Client: My target is inorganic pyrophosphatase from Leifsonia xyli subsp. xyli. The site is mostly loops, rich in acidic residues and glycines.

The target sequence: MTAYDVVIEIPKGSRNKYEVDHETGRVYLDRVLFTAFVYPADYGFFENTLGDDGDPLDVLVLLEYPVFPGVGIKVRPVGVLKMSDEAGGDAKIIAVQHKDPRWQHIQDVNDIPEYTRKEIEHFFARYKDLEPGKFVTIEGWGDAAEAEKIVQAGFANLEAQGH

The starting design, a 93-residue minibinder: SEEERRLEEMRQLFKEIRKLLKEIRELGKKLGEEARRQYRELLEEYRRIKKMRKRYEAPYEEIRRRFQKLIKKLRKLYKKFRKEYKKVLKAQQ

Predicted starting complex, target first:
């Protein structure tokens, strides 16, 4: 199974939206969420990828205990939540630690607990509701194979960009 | 309403920019490092404007103007890359 390097920006349970500066590695506060919501899983990005939105691909990593901003994790994709916002289409890859045996029972999107999927879906559908000029529409879930294709396309897109 | 109009206008700007960036990236891949560098410069400009909007650092009208200027730059670059790629194809004949 292929392992990918991700960097966590926002720990599960955080109302603070942290960002990692890709050039320096410094962690900044982007904003505090307007809603009384917290991130439902550790949130970050795949290193060395370029998504269709012009930024690295986004990831949610299912961890029992959150890590702090800037932590690198080796992961494997298990699903994808597809959505769009005012800036166009977006995808959130769902992943688990690559070789942790406690996560071996999660291999594909339907192995993710139902209420974990519902919580993630609800968070992204609603978390921008109080922000002027912002919205999210949930488009559905994809399986691990679709998630893998998206990740591979992200690497290819970055390679096409050059240095 | 005015709010609805602004939202729709912003969606159209994002859609056009993302379309142009994708097309320019694909052409730049075929043309070489200087073309890729020009693409990266405009991609970085796009990222900066997006961040300004996300962080509420500028009013709607300033963001709109900056995106419109970026679209003009992207359209110029796209035309340039199309022309250069046609020359490459002819040289391969």
């Amino acid at each position: 199974m292929t392992a990918y390097d991700v960097v966590i920006e926002i720990p599960k349970g955080s109302r603070n939206k942290y960002e990692v500066d890709h050039e320096t590695g410094r962690v900044y506060l982007d904003r505090v969420l307007f809603t009384a919501f917290v991130y439902p899983a550790d949130y970050g990005f795949f290193e060395n990828t370029l998504g269709d939105d012009g930024d690295p691909l986004d990831v949610l990593v299912l961890l029992e205990y959150p890590v702090f901003p800037g932590v690198g994790i080796k992961v494997r994709p298990v699903g994808v939540l597809k959505m769009s916002d005012e800036a166009g289409g977006d995808a959130k890859i769902i992943a688990v630690q690559h070789k942790d045996p406690r996560w071996q029972h999660i291999q594909d999107v339907n192995d993710i607990p139902e209420y974990t999927r519902k919580e993630i879906e609800h968070f992204f559908a609603r978390y921008k509701d109080l922000e002027p000029g912002k919205f999210v529409t949930i488009e559905g879930w994809g399986d691990a194979a679709e998630a893998e294709k998206i990740v591979q396309a992200g690497f290819a897109n970055l390679e096409a960009q050059g240095h | 309403s005015e709010e609805e109009r602004r939202l729709e206008e912003m969606r159209q700007l994002f859609k056009e920019i993302r379309k142009l960036l994708k097309e320019i990236r694909e052409l730049g891949k075929k043309l070489g490092e200087e073309a890729r560098r020009q693409y990266r410069e405009l991609l970085e400009e796009y990222r900066r404007i997006k961040k300004m909007r996300k962080r509420y650092e500028a009013p709607y009208e300033e963001i709109r103007r900056r995106f419109q200027k970026l679209i003009k730059k992207l359209r110029k670059l796209y035309k340039k890359f199309r022309k250069e790629y046609k020359k490459v194809l002819k040289a391969q004949q």

Consultant: All structures and binding outcomes here are computed predictions, not measurements. Substitutions are always in the binder, and each variant is compared with the running best, initially your starting design.

Client: Does Leu7 to Arg, with Gln92 to Glu, strengthen the binder's hold?

Consultant: No, predicted binding stays roughly where it was. In helix 1, Leu7 rests against target Phe135, whereas arginine only grazes target Gly133 and Lys134. Position 92, in helix 3, has no steady contact either way. Neither substitution is kept.

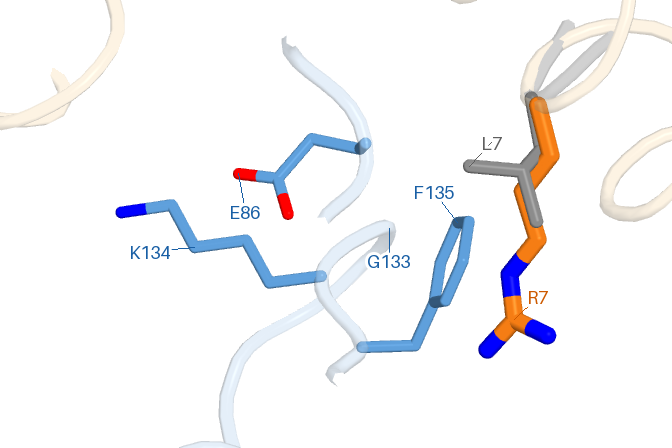
Leu7 to Arg near target Glu86, Gly133, Lys134 and Phe135, with the old side chain gray, the new one orange and target residues blue. The close-ups each come from a single predicted structure, whose polar contacts are dashed; some don't hold up in repeat predictions, and the text doesn't count them.

Client: How is the thermodynamic favourability of binding affected by Arg11 to Tyr with Arg18 to Gln?

Consultant: It is predicted to go down. In helix 1, Arg11 lies against target Glu86 and Phe135, while tyrosine hardly engages. Arg18 hydrogen-bonds to the target backbone at Asp52, Ala87 and Gly89; the shorter glutamine keeps only the Ala87 bond. Either loss could be responsible.

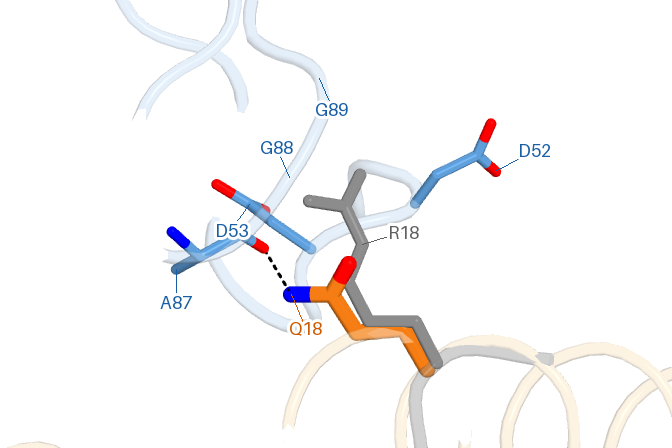
Arg18 to Gln near target Asp52, Asp53, Ala87 and Gly89.

Client: Is Arg11 to Met likely to make the binder stickier?

Consultant: Yes, it is predicted to be stickier, and becomes the running best. Methionine meets the same target residues, Glu86 and Phe135. A flexible, nonpolar side chain may suit the phenylalanine ring better, though the contacts alone do not explain the gain.

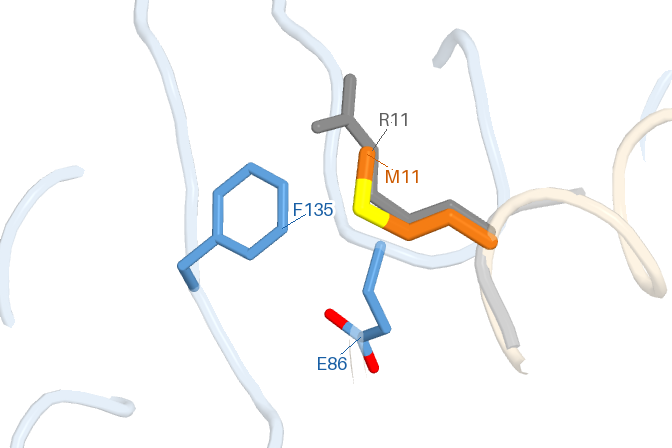
Arg11 to Met beside target Glu86 and Phe135.

Client: Gain, loss or no change from Arg6 to Glu with Lys54 to Glu?

Consultant: No predicted change, so neither is kept. Position 6 has no steady contact. In helix 2, Lys54 forms salt bridges with target Glu19 and Asp30; glutamate loses them and puts like charge near Glu19. Its backbone hydrogen bond to target Lys134 survives, which may explain the tolerance.

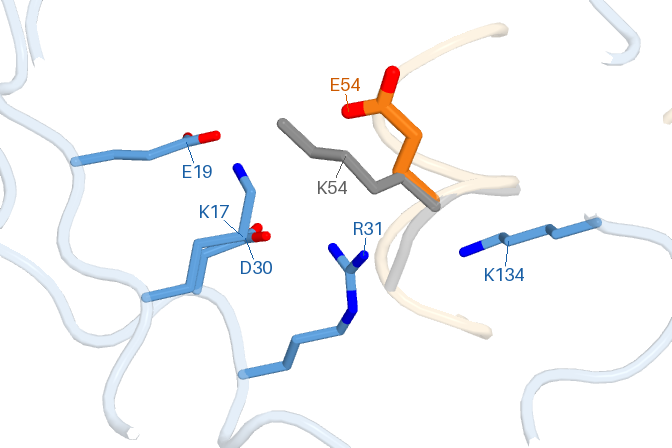
Lys54 to Glu near target Glu19, Asp30 and Lys134.

Client: Rank Leu43 to Asn against the running best: which binds more strongly?

Consultant: Neither; they look equivalent in the predictions, so leucine stays. Leu43, in helix 2, nestles against target Leu50 and Gly54. Asparagine instead hydrogen-bonds to that glycine's backbone, while binder Arg47 loses its own bond there, perhaps an even trade.

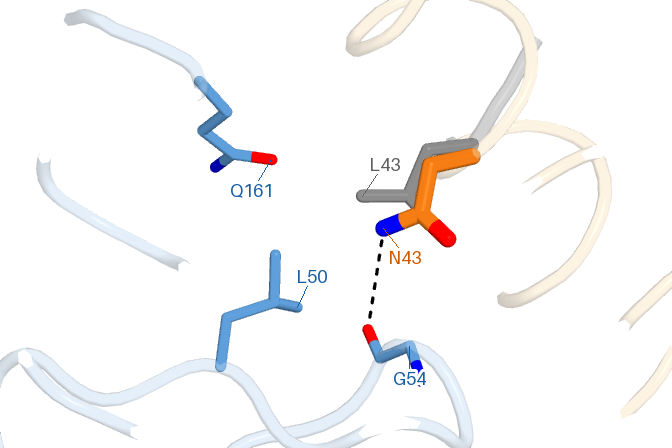
Leu43 to Asn near target Leu50, Gly54 and Gln161.

Client: Does Lys30 to His, with Lys54 to Glu, strengthen the hold?

Consultant: Yes, predicted binding strengthens slightly, and both carry forward. Position 30, in helix 1, has no steady contact before or after. Glu54 again gives up the bridges to target Glu19 and Asp30 while keeping its backbone bond. The contacts do not explain this small gain.

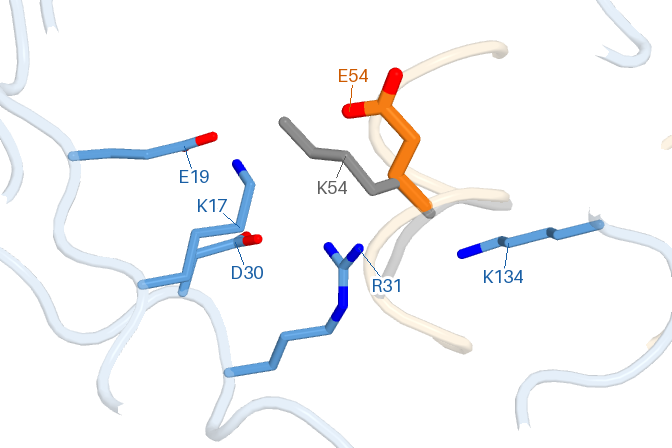
Lys54 to Glu among target Lys17, Glu19, Asp30, Arg31 and Lys134.

Client: What happens to the favourability of binding with Arg18 to Met and Arg25 to Asn?

Consultant: It goes down in the predictions. Met18 touches target Asp53 and Gly54, but its side chain cannot donate arginine's hydrogen bonds to target Ala87 and Gly89. Further along helix 1, Asn25 bonds to the backbone of target Asn157 but loses the salt bridge to target Asp52. Removing two positive charges beside acidic loops is plausibly costly.

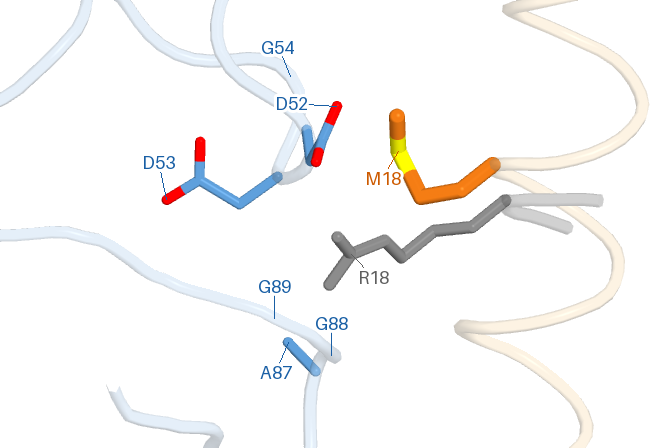
Arg18 to Met near target Asp53, Gly54, Ala87 and Gly89.

Client: Is Arg18 to Tyr, with Arg25 to Leu, likely to make it stickier?

Consultant: No, it is expected to be slightly less sticky. Tyr18 trades the backbone bonds to target Ala87 and Gly89 for a hydrogen bond to target Asp52. Leu25 loses the salt bridge but settles against target Ala160 and Gln161. These replacements may partly compensate.

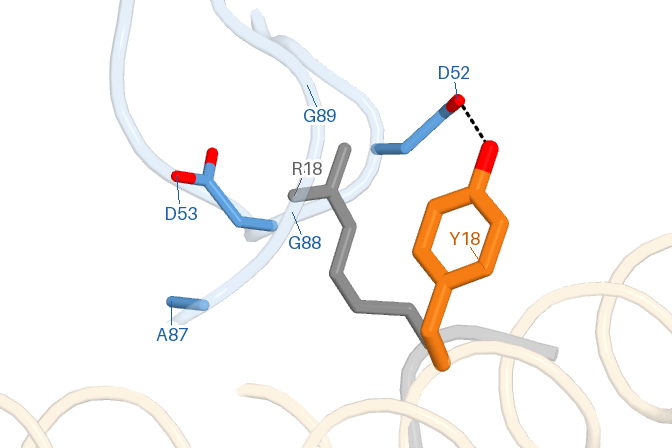
Arg18 to Tyr near target Asp52, Ala87 and Gly89.

Client: Gain, loss or no change from Phe14 to Val with Glu54 to Tyr?

Consultant: A predicted loss. Phe14, in helix 1, covers target Glu86 and Ala87; the smaller valine reaches only Ala87. Target Glu86 also loses its contact with binder Met11 and its salt bridge with binder Arg53. Tyr54 adds contacts with target Lys17 and Arg31, so loosening around Glu86 seems the likelier cause, though neither substitution is isolated.

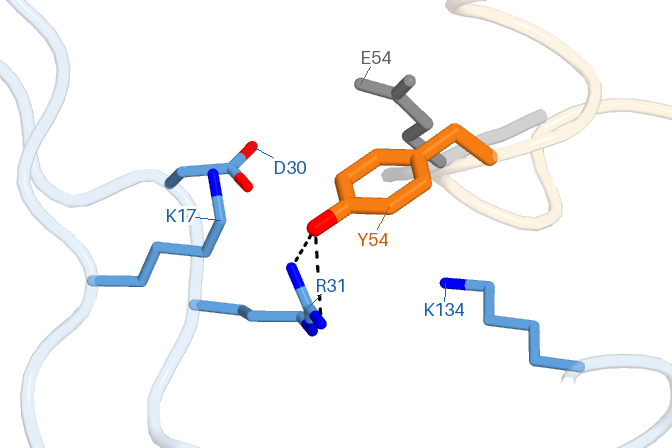
Glu54 to Tyr near target Lys17, Arg31 and Lys134.

Client: Rank Arg53 to Tyr plus Glu54 to Lys against the running best.

Consultant: They are predicted to bind about equally, so neither is kept. In helix 2, Arg53 forms a salt bridge with target Glu86 and bonds to the backbone of target Gly133. Tyrosine loses both but lies against target Glu86 and Lys134, which may compensate. Lys54 only brushes the target.

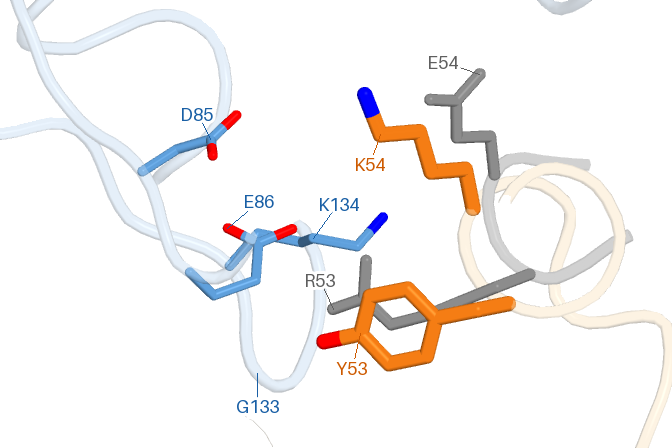
Arg53 to Tyr and Glu54 to Lys near target Asp85, Glu86, Gly133 and Lys134.

Client: Does Lys29 to Pro, with Tyr39 to Gly, strengthen the hold?

Consultant: Yes, it strengthens predicted binding, giving a new running best. Pro29, in helix 1, touches target Ala160 as lysine does. Gly39, in helix 2, nearly abandons tyrosine's contact with target Gln161, while binder Arg25 and Leu43 now reach that residue. Proline and glycine usually destabilise helices, but removing the bulky ring may let the target sit closer.

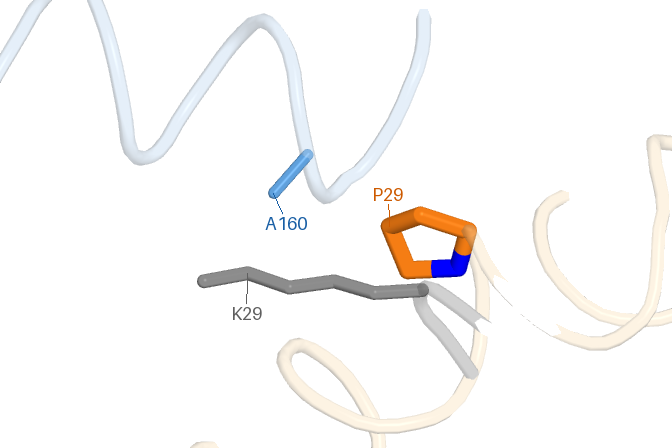
Lys29 to Pro beside target Ala160.

Client: How is binding favourability affected by Pro29 to Lys with Phe81 to Leu?

Consultant: It is essentially unaffected in the predictions, and the running best stands. Either residue at 29 meets target Ala160, and position 81, in helix 3, has no steady contact. This suggests the preceding gain owes more to Gly39 than to proline.

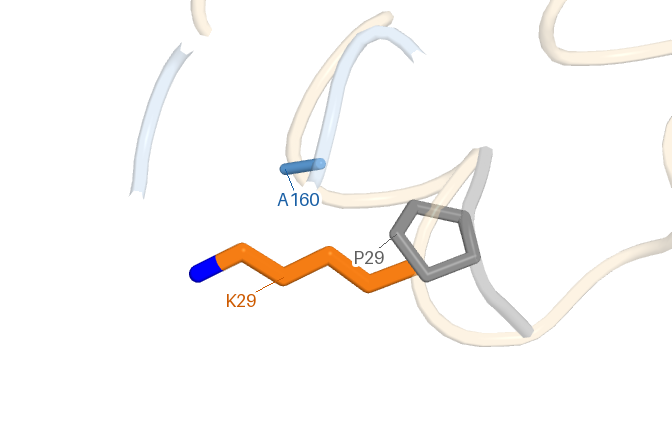
Pro29 to Lys beside target Ala160.

Client: Is Arg53 to Phe likely to make the binder stickier?

Consultant: No, predicted stickiness is about unchanged, so arginine stays. Like tyrosine, phenylalanine replaces the salt bridge and hydrogen bond with contact against target Glu86 and Lys134. Covering this patch may matter more than carrying a charge.

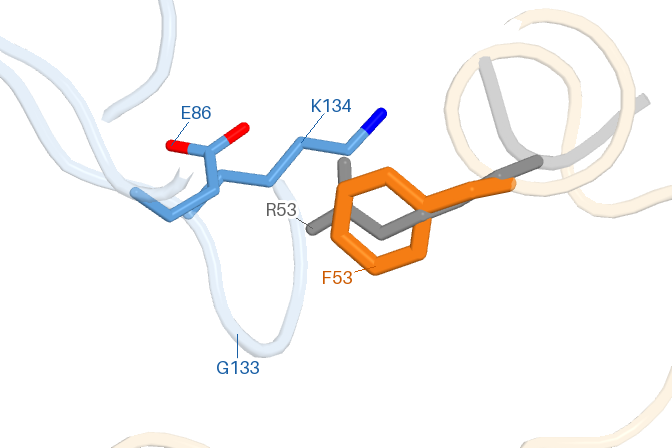
Arg53 to Phe near target Glu86, Gly133 and Lys134.

Client: Gain, loss or no change from Arg25 to Ser with Lys50 to Asn?

Consultant: A loss, as modelled. Arg25 bridges to target Asp52 and lies along target Asn157, Ala160 and Gln161; serine merely skims Gln161. Lys50, in helix 2, pairs with target Asp55 and bonds to the backbone of target Asp53; asparagine holds neither. Both replacements probably lack the necessary reach and charge.

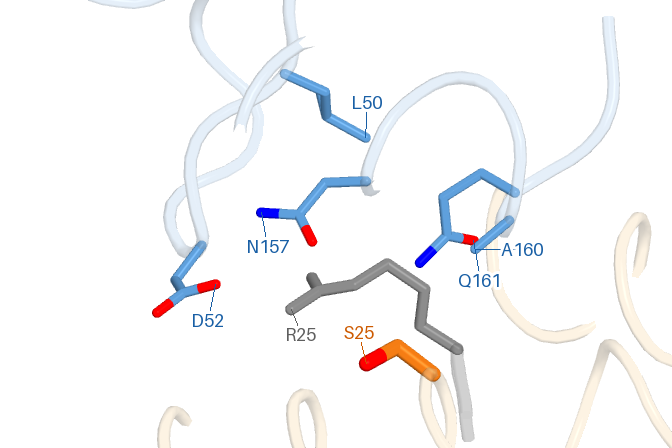
Arg25 to Ser near target Asp52, Asn157, Ala160 and Gln161.

Client: Which binds more strongly, the Arg47 to Ser variant or the running best?

Consultant: The running best, by a slight predicted margin. Arg47, in helix 2, forms a salt bridge with target Asp55 and bonds to the backbone of target Gly54, while serine scarcely reaches either. Binder Lys50 also pairs with that aspartate, perhaps cushioning the loss.

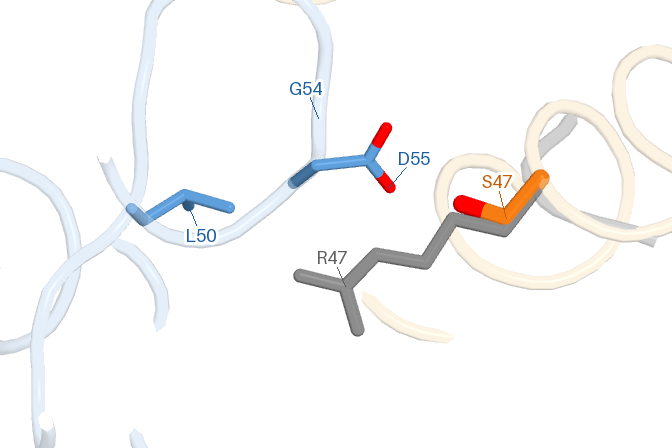
Arg47 to Ser near target Leu50, Gly54 and Asp55.

Client: Does Arg25 to His, with Gly39 to Tyr, strengthen the hold?

Consultant: No, predicted binding gets weaker. His25 hydrogen-bonds to target Asn157 and Gln161 but loses the bridge to target Asp52. Tyr39 regains target Gln161, while binder Leu43 loses it and binder Arg40 loses contact with target Gly162 and His163. Lost charge, restored bulk or both could be responsible.

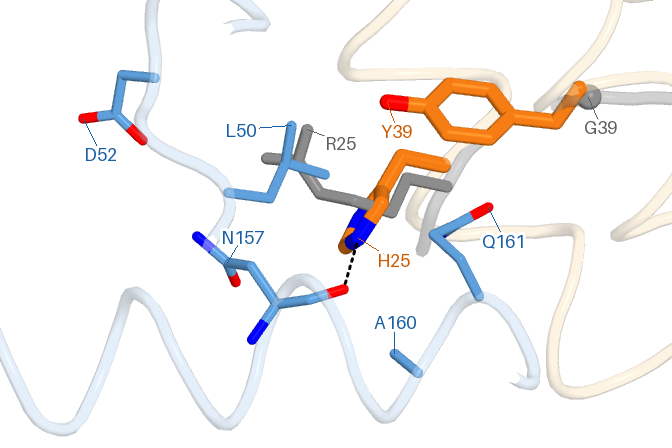
Arg25 to His and Gly39 to Tyr near target Asp52, Asn157 and Gln161.

Client: Which design is best overall?

Consultant: The one combining Arg11 to Met, Lys29 to Pro, Lys30 to His, Tyr39 to Gly and Lys54 to Glu. Its predicted binding is far better than the starting design's, and its interface is modelled with confidence.

Its sequence: SEEERRLEEMMQLFKEIRKLLKEIRELGPHLGEEARRQGRELLEEYRRIKKMRERYEAPYEEIRRRFQKLIKKLRKLYKKFRKEYKKVLKAQQ

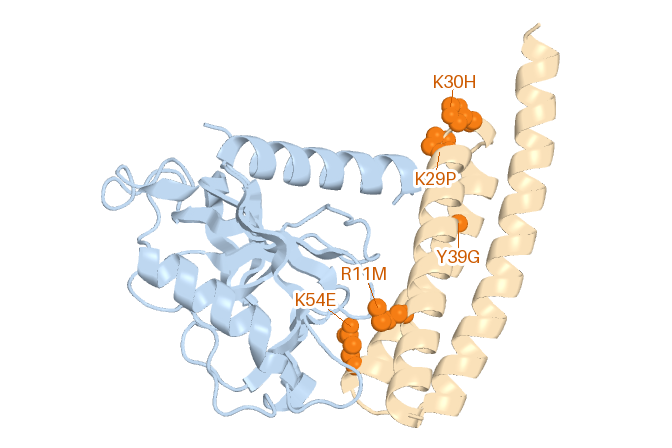
The final complex, with the target pale blue, the binder pale orange and side chains differing from the start as orange spheres.

Client: What does this target want from a binder?

Consultant: The predictions favour long, positive side chains facing the acidic loops: binder Arg18 for the target backbone at Asp52, Ala87 and Gly89, binder Arg25 for target Asp52, and binder Arg47 and Lys50 for target Asp55. Every variant replacing any of these fares at least slightly worse, though only Arg47 is changed alone.

They also favour nonpolar cover around target Glu86, Ala87 and Phe135, from binder Met11 and probably Phe14, and apparently a small residue at binder position 39, beside target Gln161. Binder position 53 accepts arginine or an aromatic ring, 43 accepts leucine or asparagine, and 54 accepts either charge. Avoid shortening or neutralising the basic anchors, and be wary of shrinking position 14 or adding bulk at 39.